Mutations in an antibody Fv designed against YabP

The target was the sporulation protein YabP from Eubacteriales.

Target sequence: MFNLDIKDDSVSITGITSVGDVNDKTVSVKLKDRSLLVSGSNLSVTKLDVEQGTLFATGKVSQVKFGAGKGAEGFLKKLVK

Starting Fv, numbered sequentially along each chain: VH: QVQLVESGGGLVKPGGSLRLSCAASGFTFSDFSMSWVRQAPGKGLEWVGRIKTKANSYTTDYAAPVKGRFTFSRDDSKNTLYLQMSSLKTEDTALYYCTTDPGSIDLDKGYFQYWGQGTLVTVSS VL: DIQMTQSPSSLSASVGDRVTITCRASQSDILIVNWYQQKPGKAPKFLIYAQHILIGGVPSRFRGSGSGTDFTLTISSLQPEDFATYYCQQISRKSRTFGQGTKVEIK

Folding the sequences together gives this model.
């Protein structure tokens, strides 16, 4: 089970099984059955717990995309053009 | 002020054993997964392994070169991390740092990776 | 294990130069990449979290970037206090592998 909570200036994600690319424009993660790409501006991950599978970032979210779970790293790269 | 103070280093012969300790203060030790990192003289940093929190059942992960020879433990009531080394090899000669594990960070609360000063282990005939 | 290959192994530069250090991962299954600065006789200092986030108190001339298997640390205007060895570290679910280090010498 995962949760995605988007507020005006932040995003919280739970249920993460792996973390992909993280920078000021993107936060990409793998969930149990799918991939998640969060795009925006001034994204800054300030909390991360790999064991609990939780991530919190500040910044403005502009787009959210879901993708196929398996091969997520290569698939997420294709989504970021 | 966060402090991590390693102790127990020394000279030991190949095949010998040694136990390192790391005393923690200035933060809630029981909230942190902990790591050991070593650095051979004049060489780079090498992650040795980590031990998780009570919430994660104190499970461990070890780097391949030490798996089966090193055992991590912790005593949260004493804020102390332990490294039991056995079957020591000359390749294990290094300065051993105690660190918090970088897999759990909360920058708003100052929960990030902290490092000790290291304790020297020399494995020599 | 995931290996991290840094380049160059060492470099010499003048104060004010732009310096770029690269790190390449042997696999793309990486959670995050951190960067550290180590001066002789000192424990490593945490510089960059998750590719690009500066740790508090780190000067803004330090920048991190990268994704997939290729990661960089850039110092935009090298200062005398930046003489040090720099390490990248991959953070995956079960391992934390350091690169071999890049020694930066100030001319």
């Amino acid at each position: 089970m995962f949760n995605l909570d988007i507020k005006d200036d932040s995003v919280s994600i739970t249920g993460i099984t792996s973390v992909g690319d993280v920078n000021d424009k993107t936060v990409s993660v793998k969930l149990k059955d799918r991939s998640l790409l969060v795009s925006g501006s001034n994204l800054s991950v300030t909390k991360l717990d790999v064991e609990q599978g939780t991530l919190f970032a500040t910044g403005k979210v502009s787009q959210v995309k879901f993708g196929a779970g398996k091969g997520a790293e290569g698939f997420l790269k294709k989504l970021v053009k | 002020q966060v402090q991590l103070v390693e102790s127990g280093g020394g000279l030991v012969k190949p095949g010998g054993s040694l136990r390192l300790s790391c005393a923690a203060s200035g933060f809630t030790f029981s909230d942190f997964s902990m790591s050991w990192v070593r650095q051979a003289p004049g060489k780079g940093l090498e992650w040795v392994g980590r031990i998780k929190t009570k919430a994660n059942s104190y499970t461990t992960d070890y780097a391949a070169p030490v798996k089966g020879r090193f055992t991590f433990s912790r005593d949260d009531s004493k804020n102390t991390l332990y490294l039991q080394m056995s079957s020591l090899k000359t390749e294990d000669t290094a300065l051993y740092y105690c660190t918090t594990d970088p897999g759990s960070i909360d920058l708003d609360k100052g929960y990030f990776q902290y490092w000790g000063q290291g304790t020297l282990v020399t494995v020599s005939s | 294990d995931i290996q991290m290959t840094q380049s160059p192994s060492s470099l010499s530069a003048s104060v004010g130069d732009r310096v770029t250090i690269t790190c390449r991962a042997s696999q793309s299954d990486i959670l995050i990449v951190n960067w550290y600065q180590q001066k002789p006789g000192k424990a490593p200092k945490f510089l960059i979290y998750a590719q690009h986030i500066l740790i508090g108190g780190v000067p803004s001339r330090f920048r991190g970037s990268g994704s997939g298997t290729d990661f960089t640390l850039t110092i935009s205007s090298l200062q005398p206090e930046d003489f040090a060895t720099y390490y990248c570290q991959q953070i995956s679910r079960k391992s934390r592998t350091f690169g071999q280090g890049t020694k930066v010498e100030i001319k």

All structures and binding outcomes were computed, and none was tested experimentally.

The H:D101R variant showed poorer predicted binding than the starting design (H: and L: mark the antibody's heavy and light chains; unprefixed residues are the target's). In CDR-H3, H:Asp101 had lain near the like charge of Glu51, whereas arginine formed a salt bridge with Asp49. These apparently favorable changes did not explain the loss, and the mutation was dropped.

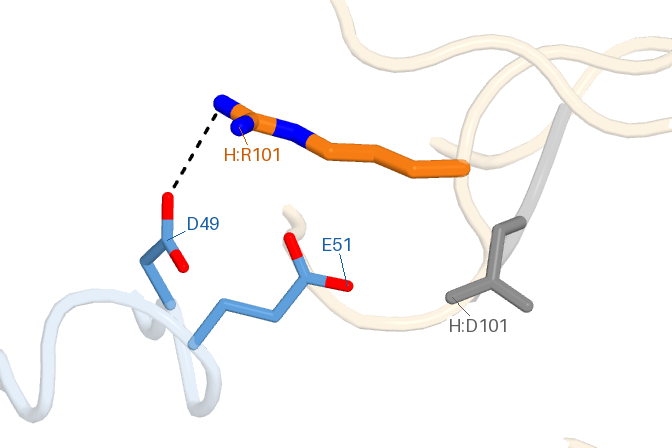
H:D101R near Asp49 and Glu51, with the old side chain gray, the new one orange and target residues blue. Only one of the repeated predictions is pictured each time, with dashes for its possible hydrogen bonds; the text counts only contacts that most of the models share.

H:R50T with H:L107V was predicted to roughly preserve affinity. Threonine in CDR-H2 gave up the salt bridge to Glu51, while L:Arg93 gained a hydrogen bond to that residue's backbone, possibly compensating. Valine in CDR-H3 kept the leucine's packing and backbone hydrogen bond with Thr46. The starting design was retained.

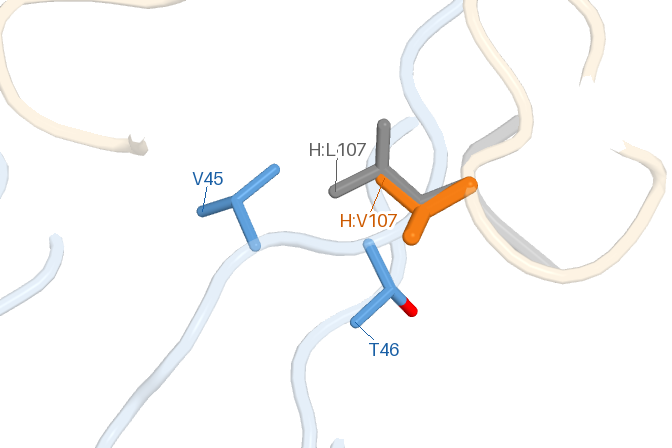
H:L107V beside Val45 and Thr46.

In silico, H:I105R lowered affinity sharply and was rejected. H:Ile105 had joined CDR-H3 to a target strand through a backbone-to-backbone hydrogen bond with Leu48, which the arginine only grazed. A long, charged side chain may have been less suited than β-branched isoleucine to holding the loop against this strand.

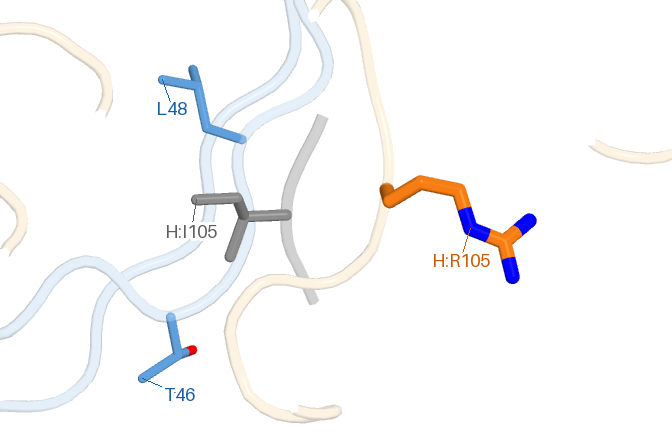
H:I105R near Thr46 and Leu48.

The framework mutation L:Y49V did essentially nothing to predicted binding and was not kept. The tyrosine had rested against Leu48, whereas the shorter valine made no lasting contact. Gains elsewhere, including a salt bridge from H:Asp108 to Lys47 and a hydrogen bond from L:His52 to the Val22 backbone, may have offset this.

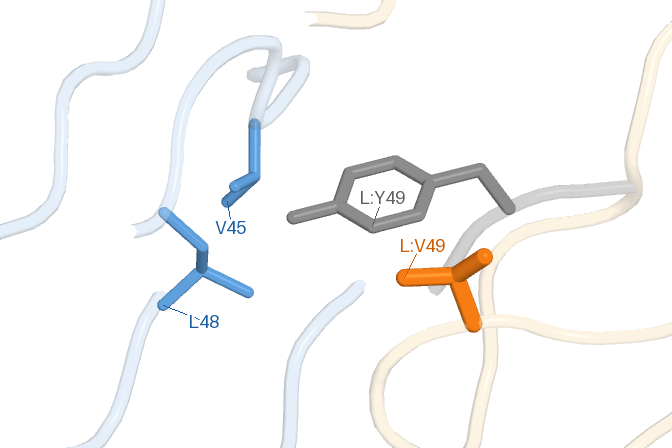
L:Y49V near Val45 and Leu48.

With H:G103L and H:L107P, the modelled interaction lost much of its strength, and no reliable binding pose emerged. Both original CDR-H3 residues had made backbone hydrogen bonds, H:Gly103 with Val50 and H:Leu107 with Thr46. Leucine restricts the conformations open to glycine, and proline lacks an amide hydrogen, so either could have disrupted the pairing. Both were discarded.

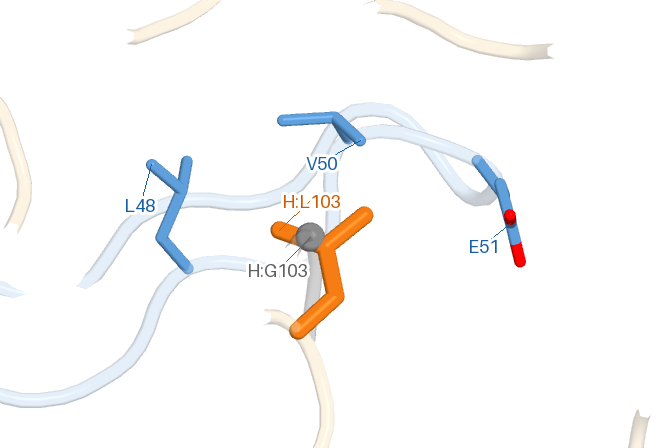
H:G103L with Leu48, Val50 and Glu51.

H:D108I with L:Y49F was predicted to be about binding-neutral. Isoleucine in CDR-H3 lay against Thr46 and Phe56, where aspartate had only brushed Thr46 and Lys47. Phenylalanine kept the tyrosine's contact with Leu48 and added Val45. The extra nonpolar contact brought no clear benefit, and the starting design stood.

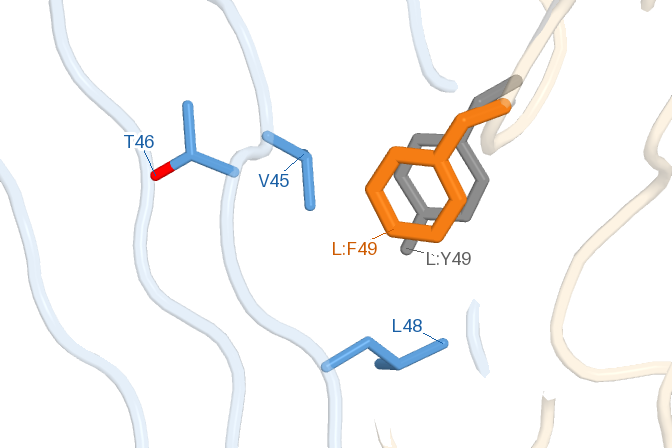
L:Y49F beside Val45, Thr46 and Leu48.

The variant combining L:L31G and L:I53F showed better predicted binding and became the best design so far. Glycine in CDR-L1 gave up the leucine's contact with Val50 and only skimmed Val19. Phenylalanine in CDR-L2 spread across Val22, Asn23, Ser44 and Val45, where isoleucine had reached only Val45. L:Tyr49 and L:Gln51 gained hydrogen bonds to the backbones of Val45 and Gly20. The broad ring, the room left by glycine, or both may have seated the light chain better.

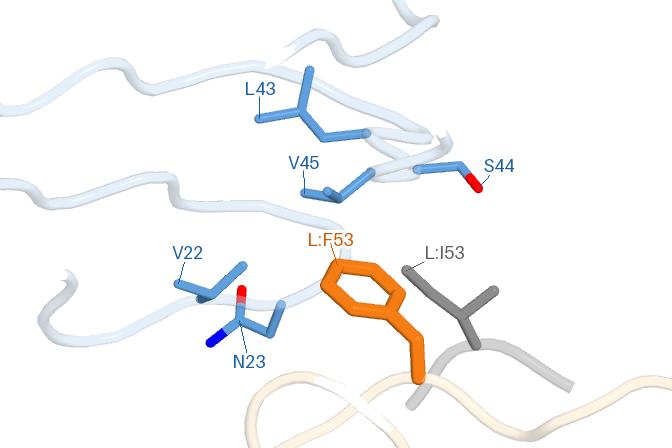
L:I53F among Val22, Asn23, Leu43, Ser44 and Val45.

H:S33W with L:I32A was predicted to reduce affinity greatly relative to the best design so far, and was rejected. Tryptophan in CDR-H1 reached Glu51, where serine had made no stable contact. In CDR-L1, isoleucine had covered Val19, Leu48 and Val50, but alanine retained only Val50. The pose shifted, and the backbone bond between H:Gly103 and Val50 disappeared.

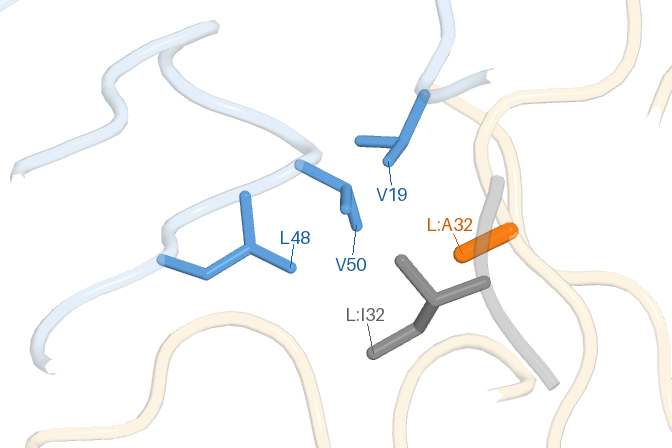
L:I32A near Val19, Leu48 and Val50.

In silico, H:S33W alone raised affinity and was carried forward. Unlike serine, the large indole ring lay against Asp49 and Glu51, probably by spanning a gap at the interface. L:Ile30 also gained a backbone hydrogen bond with Val19 and contact with Val50. The comparison traced the preceding variant's loss to L:I32A in that background.

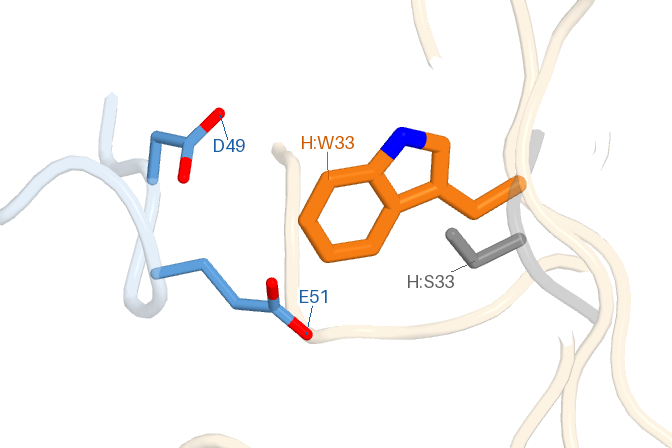
H:S33W beside Asp49 and Glu51.

H:L107N with L:G31F reduced predicted binding, and neither was kept. Asparagine preserved the packing and backbone bond with Thr46. Phenylalanine, replacing a glycine with little contact, touched Ile16 through Val19, Leu48, Val50 and Gly53, and formed a backbone bond with Val19. L:Ile30 lost Val50, and L:Ser67 lost a hydrogen bond to Asp21. The ring may have displaced its neighbors, although the polar substitution at H:107 could also have been responsible.

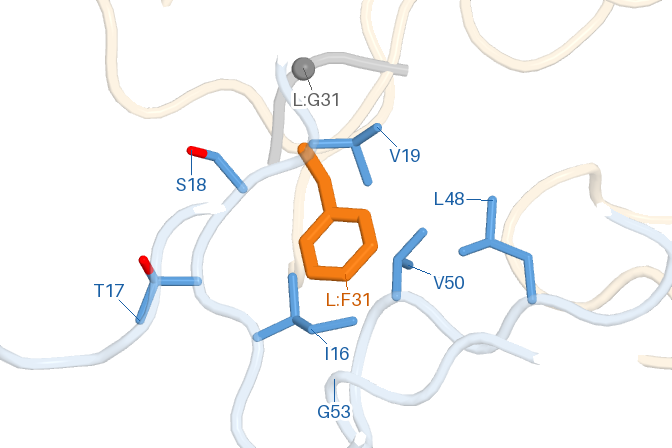
L:G31F among Ile16, Thr17, Ser18, Val19, Leu48, Val50 and Gly53.

The modelled interaction of the H:I105L and L:I32A variant was far weaker than that of the best design so far, which was retained. Leucine kept the backbone bond with Leu48, but alanine lost the isoleucine's hold on Val19 and Leu48 and hardly reached Val50. L:Ile30 also lost its contacts with Val19 and Val50. New light-chain hydrogen bonds to the Val19 and Gly20 backbone apparently did not make up for the lost packing.

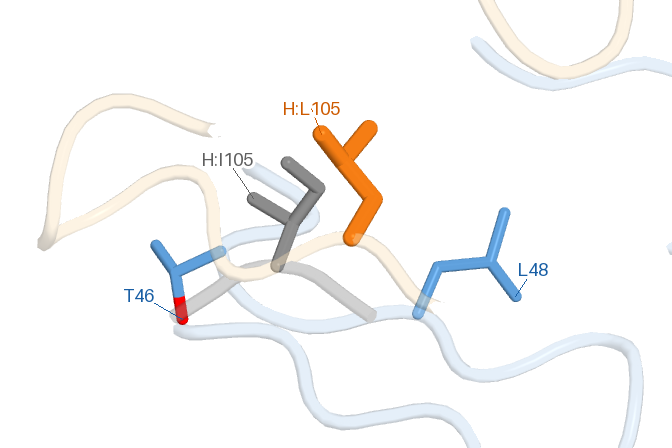
H:I105L near Thr46 and Leu48.

H:I105L with H:Y111E was a predicted loss for binding and was set aside. This time leucine lost the backbone bond with Leu48 and only loosely approached Thr46, Lys47 and Leu48. Neither tyrosine nor glutamate at H:111 engaged the target consistently. The weakened strand pairing was a plausible cause, but an indirect effect of the new charge on CDR-H3 could not be excluded.

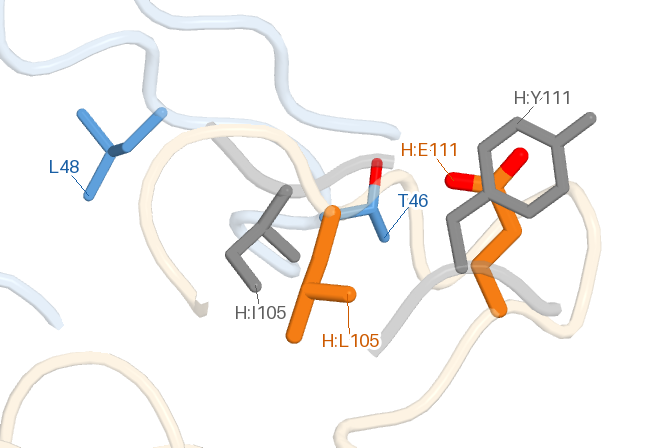
H:I105L and H:Y111E, with Thr46 and Leu48.

The variant carrying L:I30M and L:R96E showed essentially unchanged predicted binding and was not adopted. Methionine reproduced the isoleucine's backbone bond with Val19 and its contact with Val50. In CDR-L3, arginine had only grazed Val50, and glutamate made no steady contact. H:Arg50 lost its salt bridge with Glu51, perhaps balanced by a new hydrogen bond from H:Asn56 to the same residue.

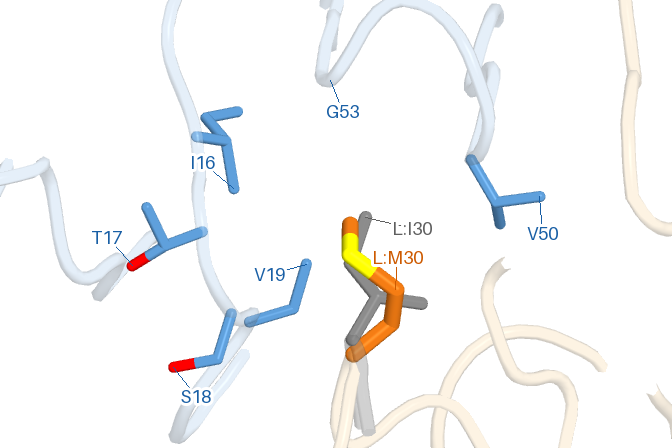
L:I30M near Ile16, Thr17, Ser18, Val19, Val50 and Gly53.

H:D101R with L:I32A was predicted to enhance affinity, and this variant became the best design so far. Arginine formed salt bridges with both Asp49 and Glu51, where aspartate had made no lasting contact. Alanine exchanged the isoleucine's contacts with Val19 and Leu48 for one with Val50. The pose shifted, bringing H:Trp33, H:Asn56 and H:Gly103 to Gln52, while H:Lys52 lost its salt bridge to Glu51. Each mutation had previously appeared only in poorer variants, suggesting that their value depended on context. The smaller alanine may have permitted a pose in which arginine reached both acids.

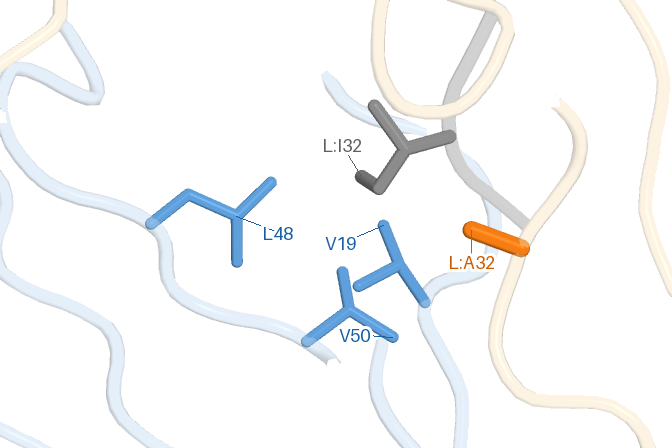
L:I32A with Val19, Leu48 and Val50.

In silico, H:W33S with L:S92T lowered affinity sharply, and the pair was rejected. Serine lost the tryptophan's packing against Glu51 and Gln52, and H:Gly103 lost its hydrogen bond to Gln52. At L:92 in CDR-L3, serine and threonine alike made only marginal contact with Glu51. Removal of the ring was the likelier cause, given its earlier benefit, although this variant did not isolate it.

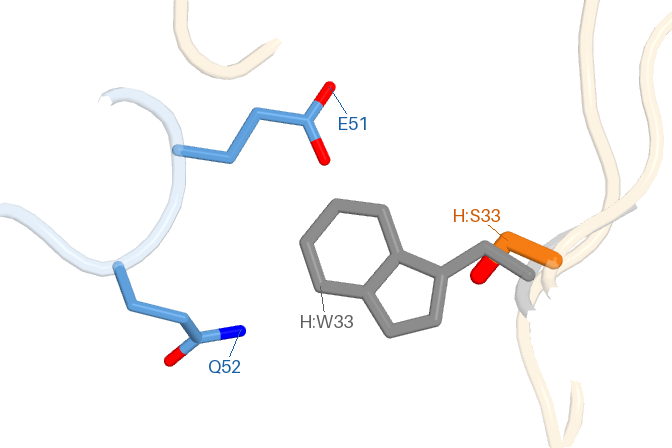
H:W33S near Glu51 and Gln52.

L:G31L greatly reduced predicted binding and was not kept. Glycine had made backbone hydrogen bonds to Ser18 and Val19, which leucine replaced with packing against Thr17 and Val50. The neighboring L:Ile30 also lost its bond to Ser18. In this pose, the added side chain probably kept CDR-L1 from lying close along the target strand.

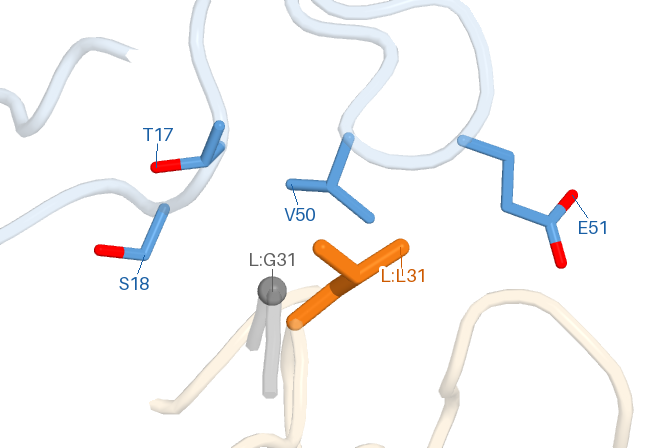
L:G31L near Thr17, Ser18, Val50 and Glu51.

The best design overall carried H:S33W, H:D101R, L:L31G, L:I32A and L:I53F. It was predicted to bind far better than the starting design, with a confidently modelled interface.

Final sequence: VH: QVQLVESGGGLVKPGGSLRLSCAASGFTFSDFWMSWVRQAPGKGLEWVGRIKTKANSYTTDYAAPVKGRFTFSRDDSKNTLYLQMSSLKTEDTALYYCTTRPGSIDLDKGYFQYWGQGTLVTVSS VL: DIQMTQSPSSLSASVGDRVTITCRASQSDIGAVNWYQQKPGKAPKFLIYAQHFLIGGVPSRFRGSGSGTDFTLTISSLQPEDFATYYCQQISRKSRTFGQGTKVEIK

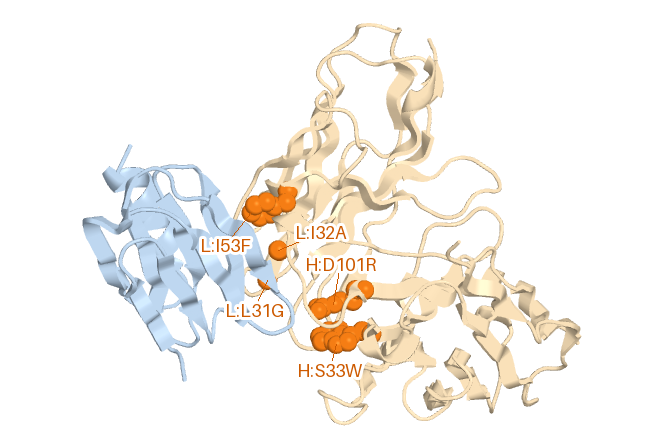
The whole final complex, with the target pale blue, the binder pale orange and side chains that differ from the start as orange spheres.

Overall, the predictions favored a binder that followed the target's strands closely and complemented the acidic stretch from Asp49 to Gln52. That stretch was best served by tryptophan at H:33 and arginine at H:101, the latter only in the shifted pose with alanine at L:32. H:Arg50 and L:Arg96 also paired with Glu51, although earlier designs tolerated their replacement. The strand at Ser18 and Val19 favored glycine at L:31, while the nonpolar surface around Val45 and Leu48 accommodated phenylalanine at L:53 and tyrosine at L:49. Along Thr46 to Gln52, the preferred CDR-H3 kept a flexible H:Gly103, a β-branched H:Ile105 and an aliphatic H:Leu107 whose backbone bonded to Thr46.

The predictions argued against bulk at L:31, replacement of H:Ile105, removal of H:Trp33, and leucine at H:103 together with proline at H:107. They also disfavored introducing either H:D101R or L:I32A without the other. Added side-chain contact did not reliably improve predicted binding, and the largest losses generally came with broken backbone hydrogen bonds to the target.